A nanobody against a Caldilineaceae BON domain

The nanobody covered a patch of helix, loop and strand on a BON domain-containing protein from a Caldilineaceae bacterium. All structures and outcomes described here were computed, with each change judged from a modelled complex rather than by experiment.

Target sequence: MVKVSNNAAEKMVAWRVRDAMARHPSLNSASARIDVRTERNEAGQLVVVLHGWTLDEQLHRLAFRLAMNATACPVQIKLATADKPETKQRRKQKSDAAHI

Starting nanobody: EVQLAESGGGLVEPGGSLRLSCAASGRTSSISAMGWGRQAPGKQRELVATINRNGYTNYVDSVKGRFTISRDNAKNTVYLQMNSLKPEDTAVYYCNALHVVSEYEQAYSWGQGTQVTVSS

Structure prediction before any mutation:
């Protein structure tokens, strides 16, 4: 009997999520580098894990939503904010410190 | 909070069929996917089938080609059509819902379960 291997099914899940990321204009080489992996949790359940970075947390939320829309598997975010976390904190502080 | 109401379990002979239903109510806007798990006596609960809002599915290998999950989005209801049932399919079947619980965290909620028994 020929059957689809777990590796083939895992690759299909990862491919669909990668495709969703690649098609979205806000996720490009200037704003993100996302590595889509599949892992098994302690119960043996397939989980989609997003590794890498995006410029800010709005892009984390976008990546999460795109992944949820492209798979029935649970999605886990292991994304960093870009190499400049001070920039993100500074934006929040500067906007709060703006005039009235 | 989501409430999950399962139905459709029962006793069936090997080779038979059953159709499970699960209706979600309450705070269903946080649900990203719904599905079914099962737990046989003395074994760990395993996911069997899931379906997301856009119709993407995932199945455990042991049921592929025999079980089909489907969703009625208007009713927040999922169905599991179980064909060619085998004694090893005997378990309590639990409906589940995969919720967004924070900006990028998900967790399952589970129903009370419905017994499926496949025996000659």
């Amino acid at each position: 009997m020929v059957k689809v291997s777990n590796n083939a099914a895992e690759k299909m899940v990862a491919w669909r999520v990668r495709d969703a990321m690649a098609r979205h204009p806000s996720l490009n080489s200037a704003s993100a580098r996302i590595d889509v992996r599949t892992e098994r949790n302690e119960a043996g359940q397939l989980v989609v894990v997003l590794h890498g970075w995006t410029l800010d947390e709005q892009l984390h939320r976008l990546a999460f939503r795109l992944a949820m829309n492209a798979t029935a598997c649970p999605v886990q975010i292991k994304l960093a904010t870009a190499d400049k976390p001070e920039t993100k904190q500074r934006r929040k502080q500067k906007s709060d410190a703006a005039h009235i | 909070e989501v409430q999950l109401a399962e139905s459709g379990g029962g006793l069936v002979e090997p080779g038979g069929s059953l159709r499970l239903s699960c209706a979600a109510s309450g705070r269903t806007s946080s649900i990203s996917a719904m599905g079914w798990g099962r737990q046989a006596p003395g074994k760990q609960r395993e996911l069997v089938a899931t379906i997301n809002r856009n119709g993407y599915t995932n199945y455990v290998d042991s049921v592929k080609g025999r079980f089909t999950i489907s969703r009625d989005n208007a009713k927040n209801t999922v169905y599991l059509q179980m064909n060619s049932l085998k004694p090893e399919d005997t378990a309590v079947y639990y409906c589940n819902a995969l919720h967004v619980v924070s900006e990028y965290e998900q967790a399952y909620s589970w129903g009370q379960g419905t017994q499926v028994t496949v025996s000659s």

Residues are numbered sequentially along each chain, not by an antibody scheme. At the start, CDR2 lay over the end of a target helix and the loop after it, from Met68 to Ala72, and reached target Arg16. CDR3 covered the helical residues His60, Arg61 and Phe64 and the neighboring stretch from Pro74 to Ile77. Each mutant carried several swaps in the binder and was built from, and compared with, the running best.

1. In the S32N and Y104F mutant, predicted recognition of the target was better. In CDR1, Ser32 had only grazed target Met68, whereas Asn32 rested against it and hydrogen-bonded to its backbone. In CDR3, Phe104 kept the tyrosine's contacts with target His60, Arg61, Phe64 and Ile77, suggesting that the ring needed no hydroxyl there. Both swaps were carried forward.

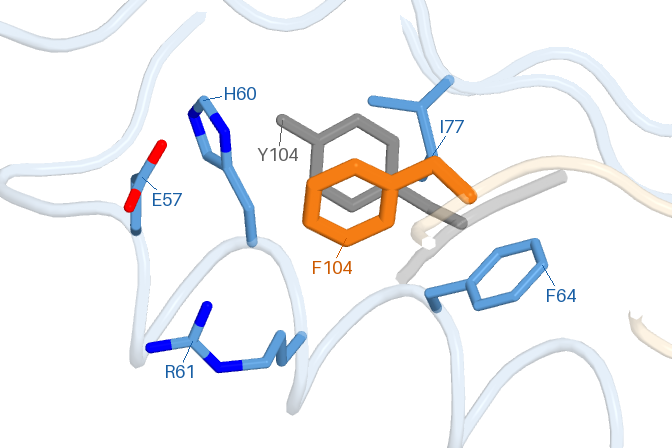
Y104F beside target His60, Arg61, Phe64 and Ile77, with the old side chain gray, the new one orange and target residues blue. In every panel, a dashed line is a polar contact in that particular model; the text counts only contacts that most of the models share.

2. Predicted affinity following N54D and F104L fell sharply against the running best. Asp54 in CDR2 lost the hydrogen bond that Asn54 had made to the backbone of target Asn69, perhaps because a carboxylate cannot donate to a carbonyl. Leu104 reached the same neighbors as phenylalanine, though without its flat face.

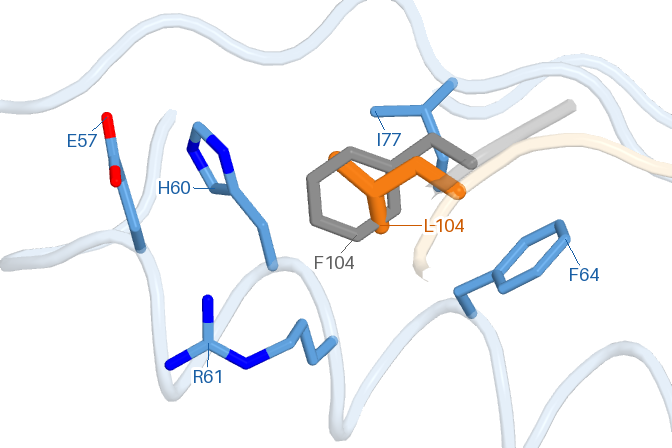
F104L beside target His60, Arg61, Phe64 and Ile77.

3. The computed binding call for N54P and Y108F was a large loss. Pro54 touched target Asn69 but had no donor for its backbone, and the bond from binder Asn32 to target Met68 also disappeared. Phe108 in CDR3 kept target Pro74 and added Gln45, so the lost hydrogen bonds seemed the likelier cause.

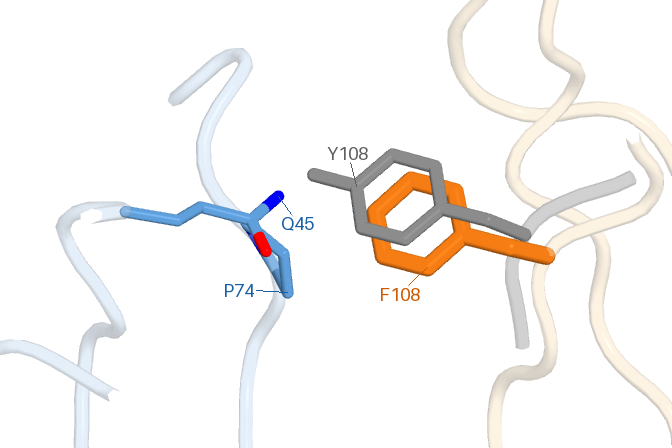
Y108F beside target Gln45 and Pro74.

4. Y56V and L98I likely disfavored complex formation. Tyr56 in CDR2 had spanned target Arg16, Asn69 and Ala70, while the short valine met only Thr71. Ile98 in CDR3 added target Cys73 to Pro74, and that loop gained backbone bonds to target Val75 and Ile77, although binder Val100 left Met68. The new contacts apparently did not repay the losses.

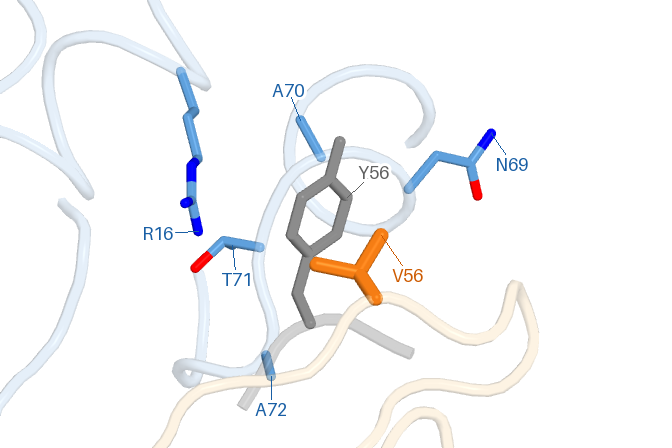
Y56V beside target Arg16, Asn69, Ala70 and Thr71.

5. In the Y56F and Q106N mutant, predicted recognition was far poorer. The binder could not be placed reliably, leaving the new contacts unknown. One swap removed the hydroxyl from the ring near target Arg16. The other shortened a CDR3 side chain that had lain along target Phe64 and Met68 and bonded to the Val75 backbone.

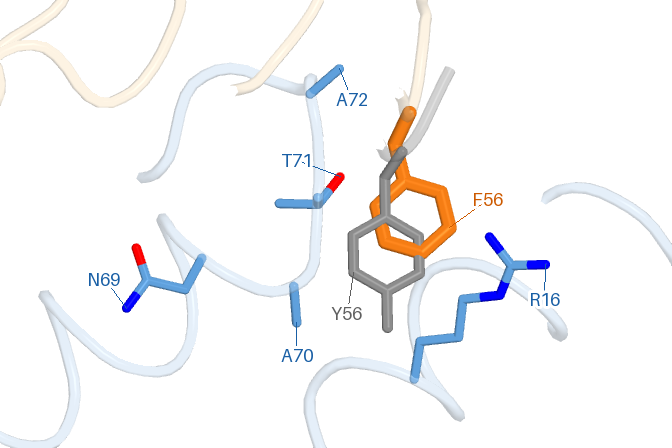
Y56F near target Arg16, Asn69 and Ala70.

6. Following N32L, T50N and Y56F, predicted affinity decreased steeply, and no dependable complex emerged. Leucine could not supply Asn32's side-chain bond to target Met68, while Thr50 in CDR2 had only brushed target Ala72. Y56F was shared with the previous mutant, which cast suspicion on it without isolating it.

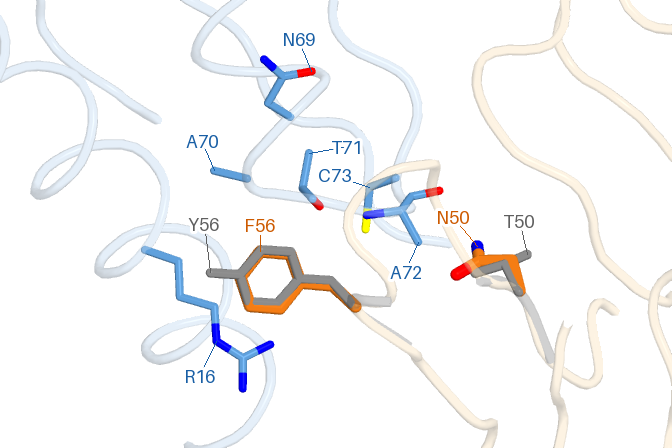
Y56F and T50N near target Arg16, Ala70 and Ala72, with the mutant laid onto the earlier design's pose.

7. The computed call for T50W, N58G and Y108S was a large loss. Trp50 lay against target Thr71 and Ala72, Gly58 in CDR2 gave up a faint contact with Cys73, and Ser108 traded target Pro74 for a hydrogen bond to Gln45. Binder Asn52 lost its bond to Met68, and Tyr56 left Arg16 and Asn69, suggesting that the bulky indole had displaced its neighbors.

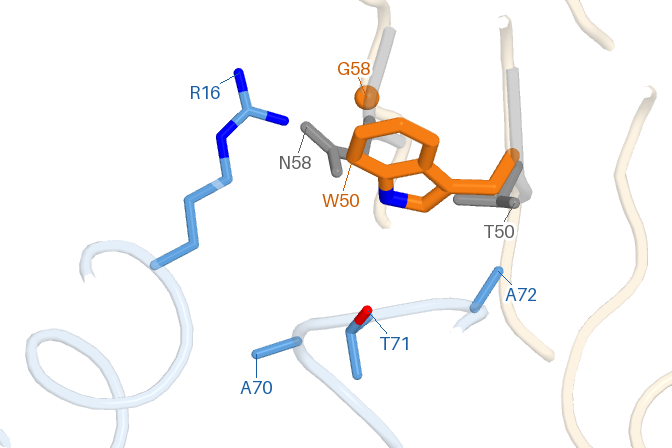
T50W and N58G near target Thr71 and Ala72, with the old binder laid onto the new pose.

8. S102T and F104Y likely disfavored complex formation. CDR3 position 102 made no lasting contact with either side chain. Tyr104 kept the ring's neighbors and added a hydrogen bond to the backbone of target Glu57, while binder Asn32 lost its bond to Met68. The extra bond may not have repaid the cost of taking a hydroxyl out of water.

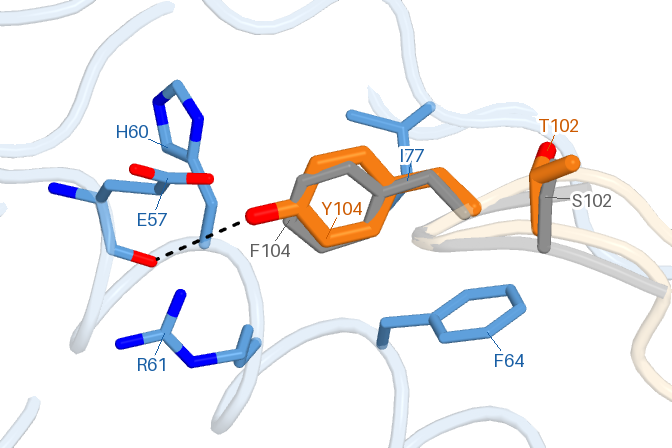
F104Y and S102T, shown with target Glu57, His60, Arg61, Phe64 and Ile77.

9. In the N32L, N54Q and Y108P mutant, predicted recognition was much poorer, and the binder's placement was uncertain. The swaps replaced the asparagines bonded to the backbone of target Met68 and Asn69 and put a rigid proline where tyrosine had met target Pro74. Their separate effects could not be resolved.

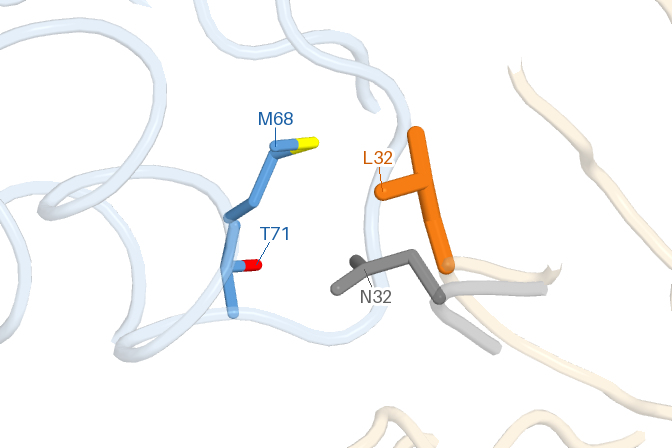
N32L near target Met68 and Thr71, with the mutant laid onto the earlier design's pose.

10. Predicted affinity following N58Y and Y108R increased. Asn58 had scarcely reached target Cys73, but Tyr58 nestled among Ala9, Val13, Leu46 and Cys73 and hydrogen-bonded to Arg40. Tyrosine suits such a site, offering a ring to nonpolar walls and a hydroxyl to a charged rim. Arg108 only skimmed target Gln45 and Pro74, making Tyr58 the more plausible contributor. Both swaps entered the running best.

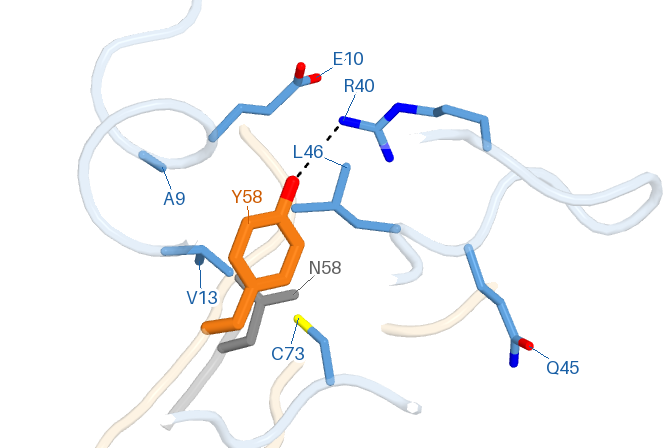
N58Y among target Ala9, Val13, Arg40, Leu46 and Cys73.

11. The computed call for A33W and F104Q was a loss. In CDR1, Ala33 had touched target Ala72. Trp33 also reached Thr71 and bonded to the Met68 and Thr71 backbone, but the binder moved and its Asn52 lost those same bonds. Gln104 retained only target Ile77, adding a backbone bond there but leaving the helix uncovered.

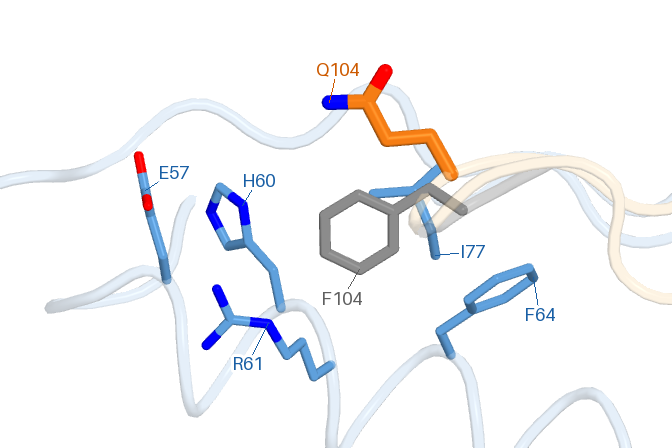
F104Q near target His60, Arg61, Phe64 and Ile77.

12. T50M, E103Q and F104Y likely disfavored complex formation. In the running best, Thr50 bonded to the backbone of target Ala72, which methionine merely grazed. Gln103 in CDR3 removed a like-charge approach to target Glu57 but also the salt bridge to Arg61. Tyr104 bonded to Glu57 and left Phe64, while binder Tyr58 lost target Ala9 and Arg40.

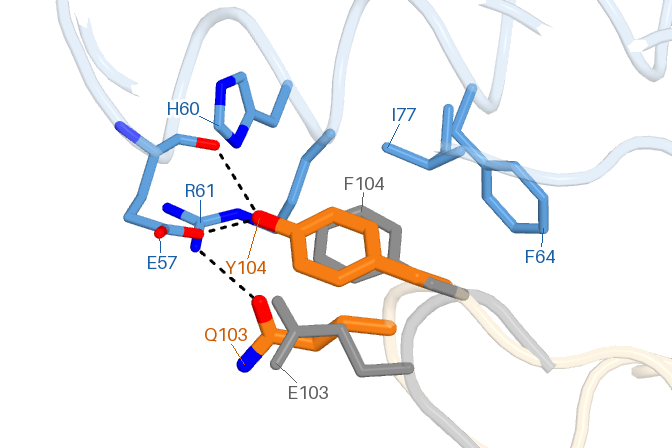
F104Y and E103Q beside target Glu57, His60, Arg61 and Phe64.

13. In the N52T, Y58W and F104M mutant, predicted recognition was far poorer, with no trustworthy binding geometry. Asn52 in CDR2 had bonded to the backbone of target Met68, Asn69 and Thr71, an arrangement threonine was probably too short to reproduce. The larger ring at 58 and the missing ring at 104 could also have contributed.

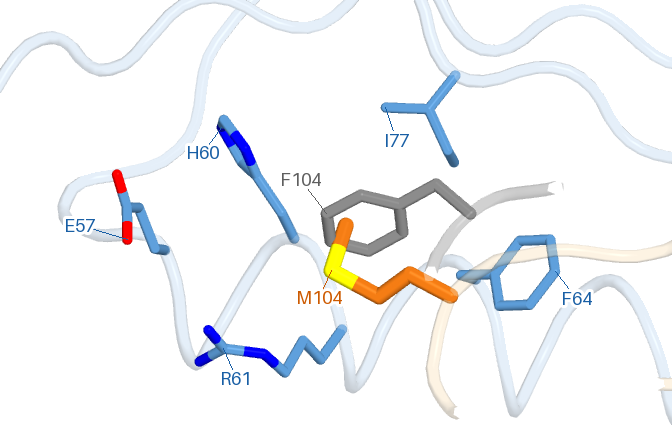
F104M near target His60, Arg61, Phe64 and Ile77.

14. Following T50I and R108W, predicted affinity decreased. Ile50 still touched target Ala72 but lacked threonine's hydroxyl for the backbone bond. Trp108 leaned on target Pro74 more firmly than arginine had, while binder Tyr58 slipped from Ala9. The added nonpolar contact apparently did not compensate.

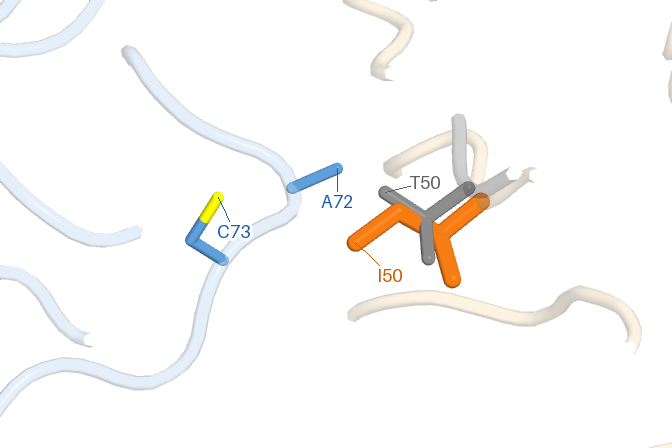
T50I beside target Ala72 and Cys73.

15. The computed call for T50K and T57E was a large loss. The long Lys50 bonded to the backbone of target Met68 and Thr71 instead of Ala72, and the binder shifted, pulling its Asn32 off Met68 and its Ala33 off Ala72. Glutamate at CDR2 position 57 lost threonine's faint contact with target Arg16, despite the opposite charges.

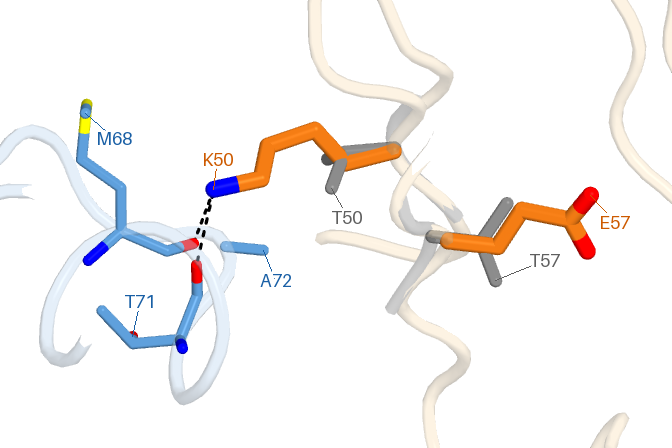
T50K and T57E with target Met68, Thr71 and Ala72, the old binder laid onto the new pose.

16. N52V and Y56L likely disfavored complex formation strongly. Val52, with no side-chain donor, forfeited the bonds to target Met68, Asn69 and Thr71. Leu56 left target Arg16 and Ala70 and hardly met Asn69. The binder settled differently, its Tyr58 moving from Ala9 and Arg40 toward Ala70 and Thr71, which suggested that the original pair had held CDR2 in register.

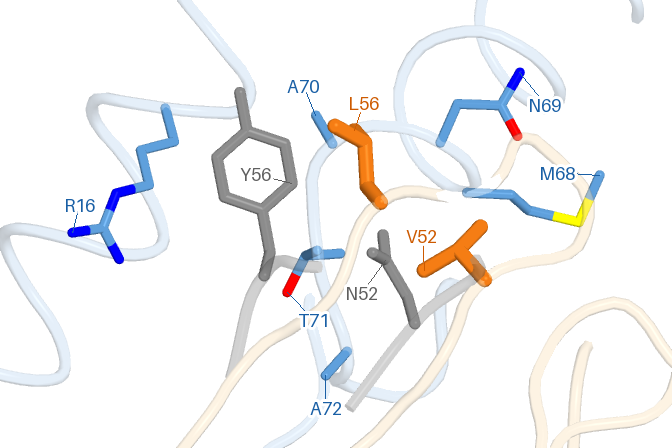
N52V and Y56L near target Arg16, Met68, Asn69, Ala70 and Thr71.

17. In the N32Y and F104Y mutant, predicted recognition was much poorer. Tyr32 touched target Met68 without the backbone bond, and Tyr104 had the same neighbors as phenylalanine. Binder Ala33 lost target Ala72, and Tyr58 lost Ala9. Crowding by the new CDR1 ring was possible, but these modest changes did not explain so large a drop.

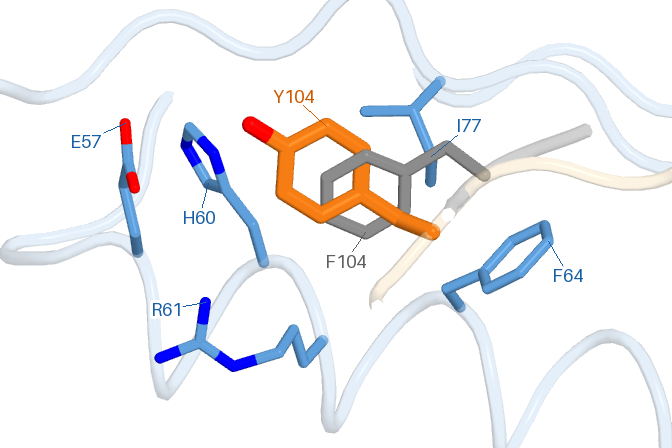
F104Y beside target His60, Arg61, Phe64 and Ile77.

18. Predicted affinity following Y56H and T57V decreased. His56 kept target Arg16 and Ala70 but lost Asn69, and Val57 gave up threonine's slight touch on Arg16. The smaller ring seemed only a partial substitute for tyrosine.

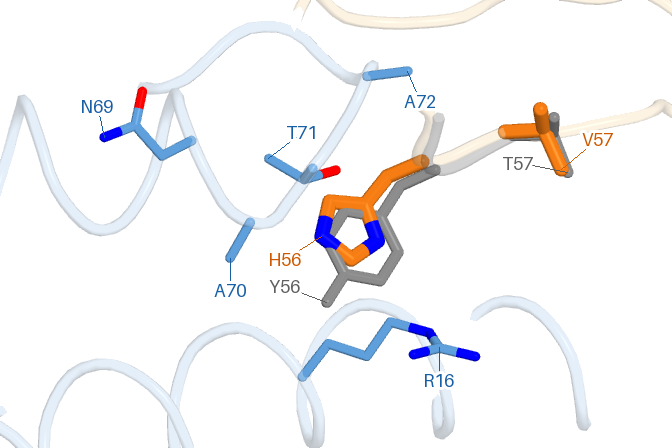
Y56H and T57V near target Arg16, Asn69 and Ala70.

19. The computed call for S30N, H99R and E105K was a gain. Position 30 in CDR1 and position 99 in CDR3 made no lasting contact before or after, and Lys105, like glutamate, only brushed target Phe64. Binder Arg108 gained a hydrogen bond to target Gln45, while Asn32 lost its bond to Met68. The contacts did not explain the gain, though added positive charge or altered loop shape might have. All three swaps were kept.

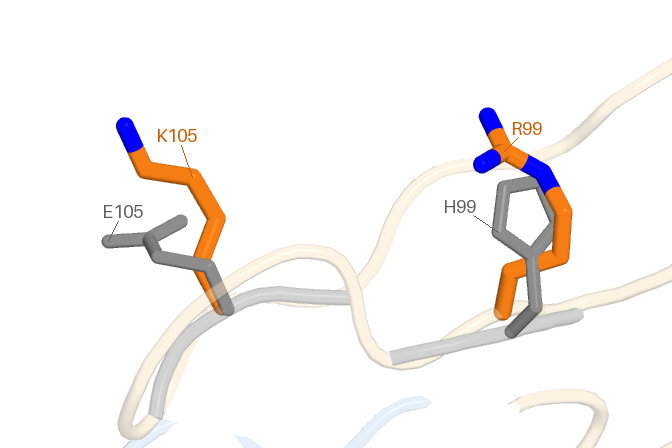
E105K and H99R, with no target residue close enough to be drawn.

This last mutant was the overall best, combining S30N, S32N, N58Y, H99R, Y104F, E105K and Y108R. Its interface was modelled with confidence, and its predicted binding was far better than that of the starting nanobody.

Final nanobody: EVQLAESGGGLVEPGGSLRLSCAASGRTSNINAMGWGRQAPGKQRELVATINRNGYTYYVDSVKGRFTISRDNAKNTVYLQMNSLKPEDTAVYYCNALRVVSEFKQARSWGQGTQVTVSS

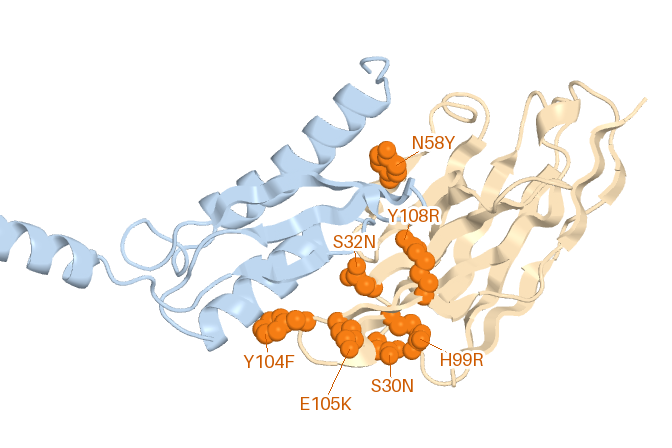
The whole final complex, with the target pale blue, the binder pale orange and side chains that differ from the start as orange spheres.

Because the swaps came in groups, the preferences at single positions remained inferences. The predictions favored compact polar side chains facing the target's exposed backbone from Met68 to Ala72: asparagine at binder positions 52 and 54, threonine at 50 and, less certainly, asparagine at 32. Around these they favored rings, with Tyr56 across target Arg16, Asn69 and Ala70, Tyr58 among Val13, Leu46 and Cys73 with a bond to Arg40, and Phe104 against His60, Arg61, Phe64 and Ile77.

The favored design also retained the salt bridge from binder Glu103 to target Arg61, Gln106 at the target Val75 backbone, and nonpolar Leu98 and Val100 against target Pro74 and Met68. At the edges, binder Arg108 bonded to target Gln45, and the framework residues Asp61 and Lys64 to target Asn6 and Val4.

The predictions argued against bulk at binder positions 32, 33 and 50, against replacing Asn52, Asn54 or Tyr56, and against adding a hydroxyl to Phe104 or removing its ring. New contacts generally did not help when they came at the expense of CDR2's hold on the end of the target helix.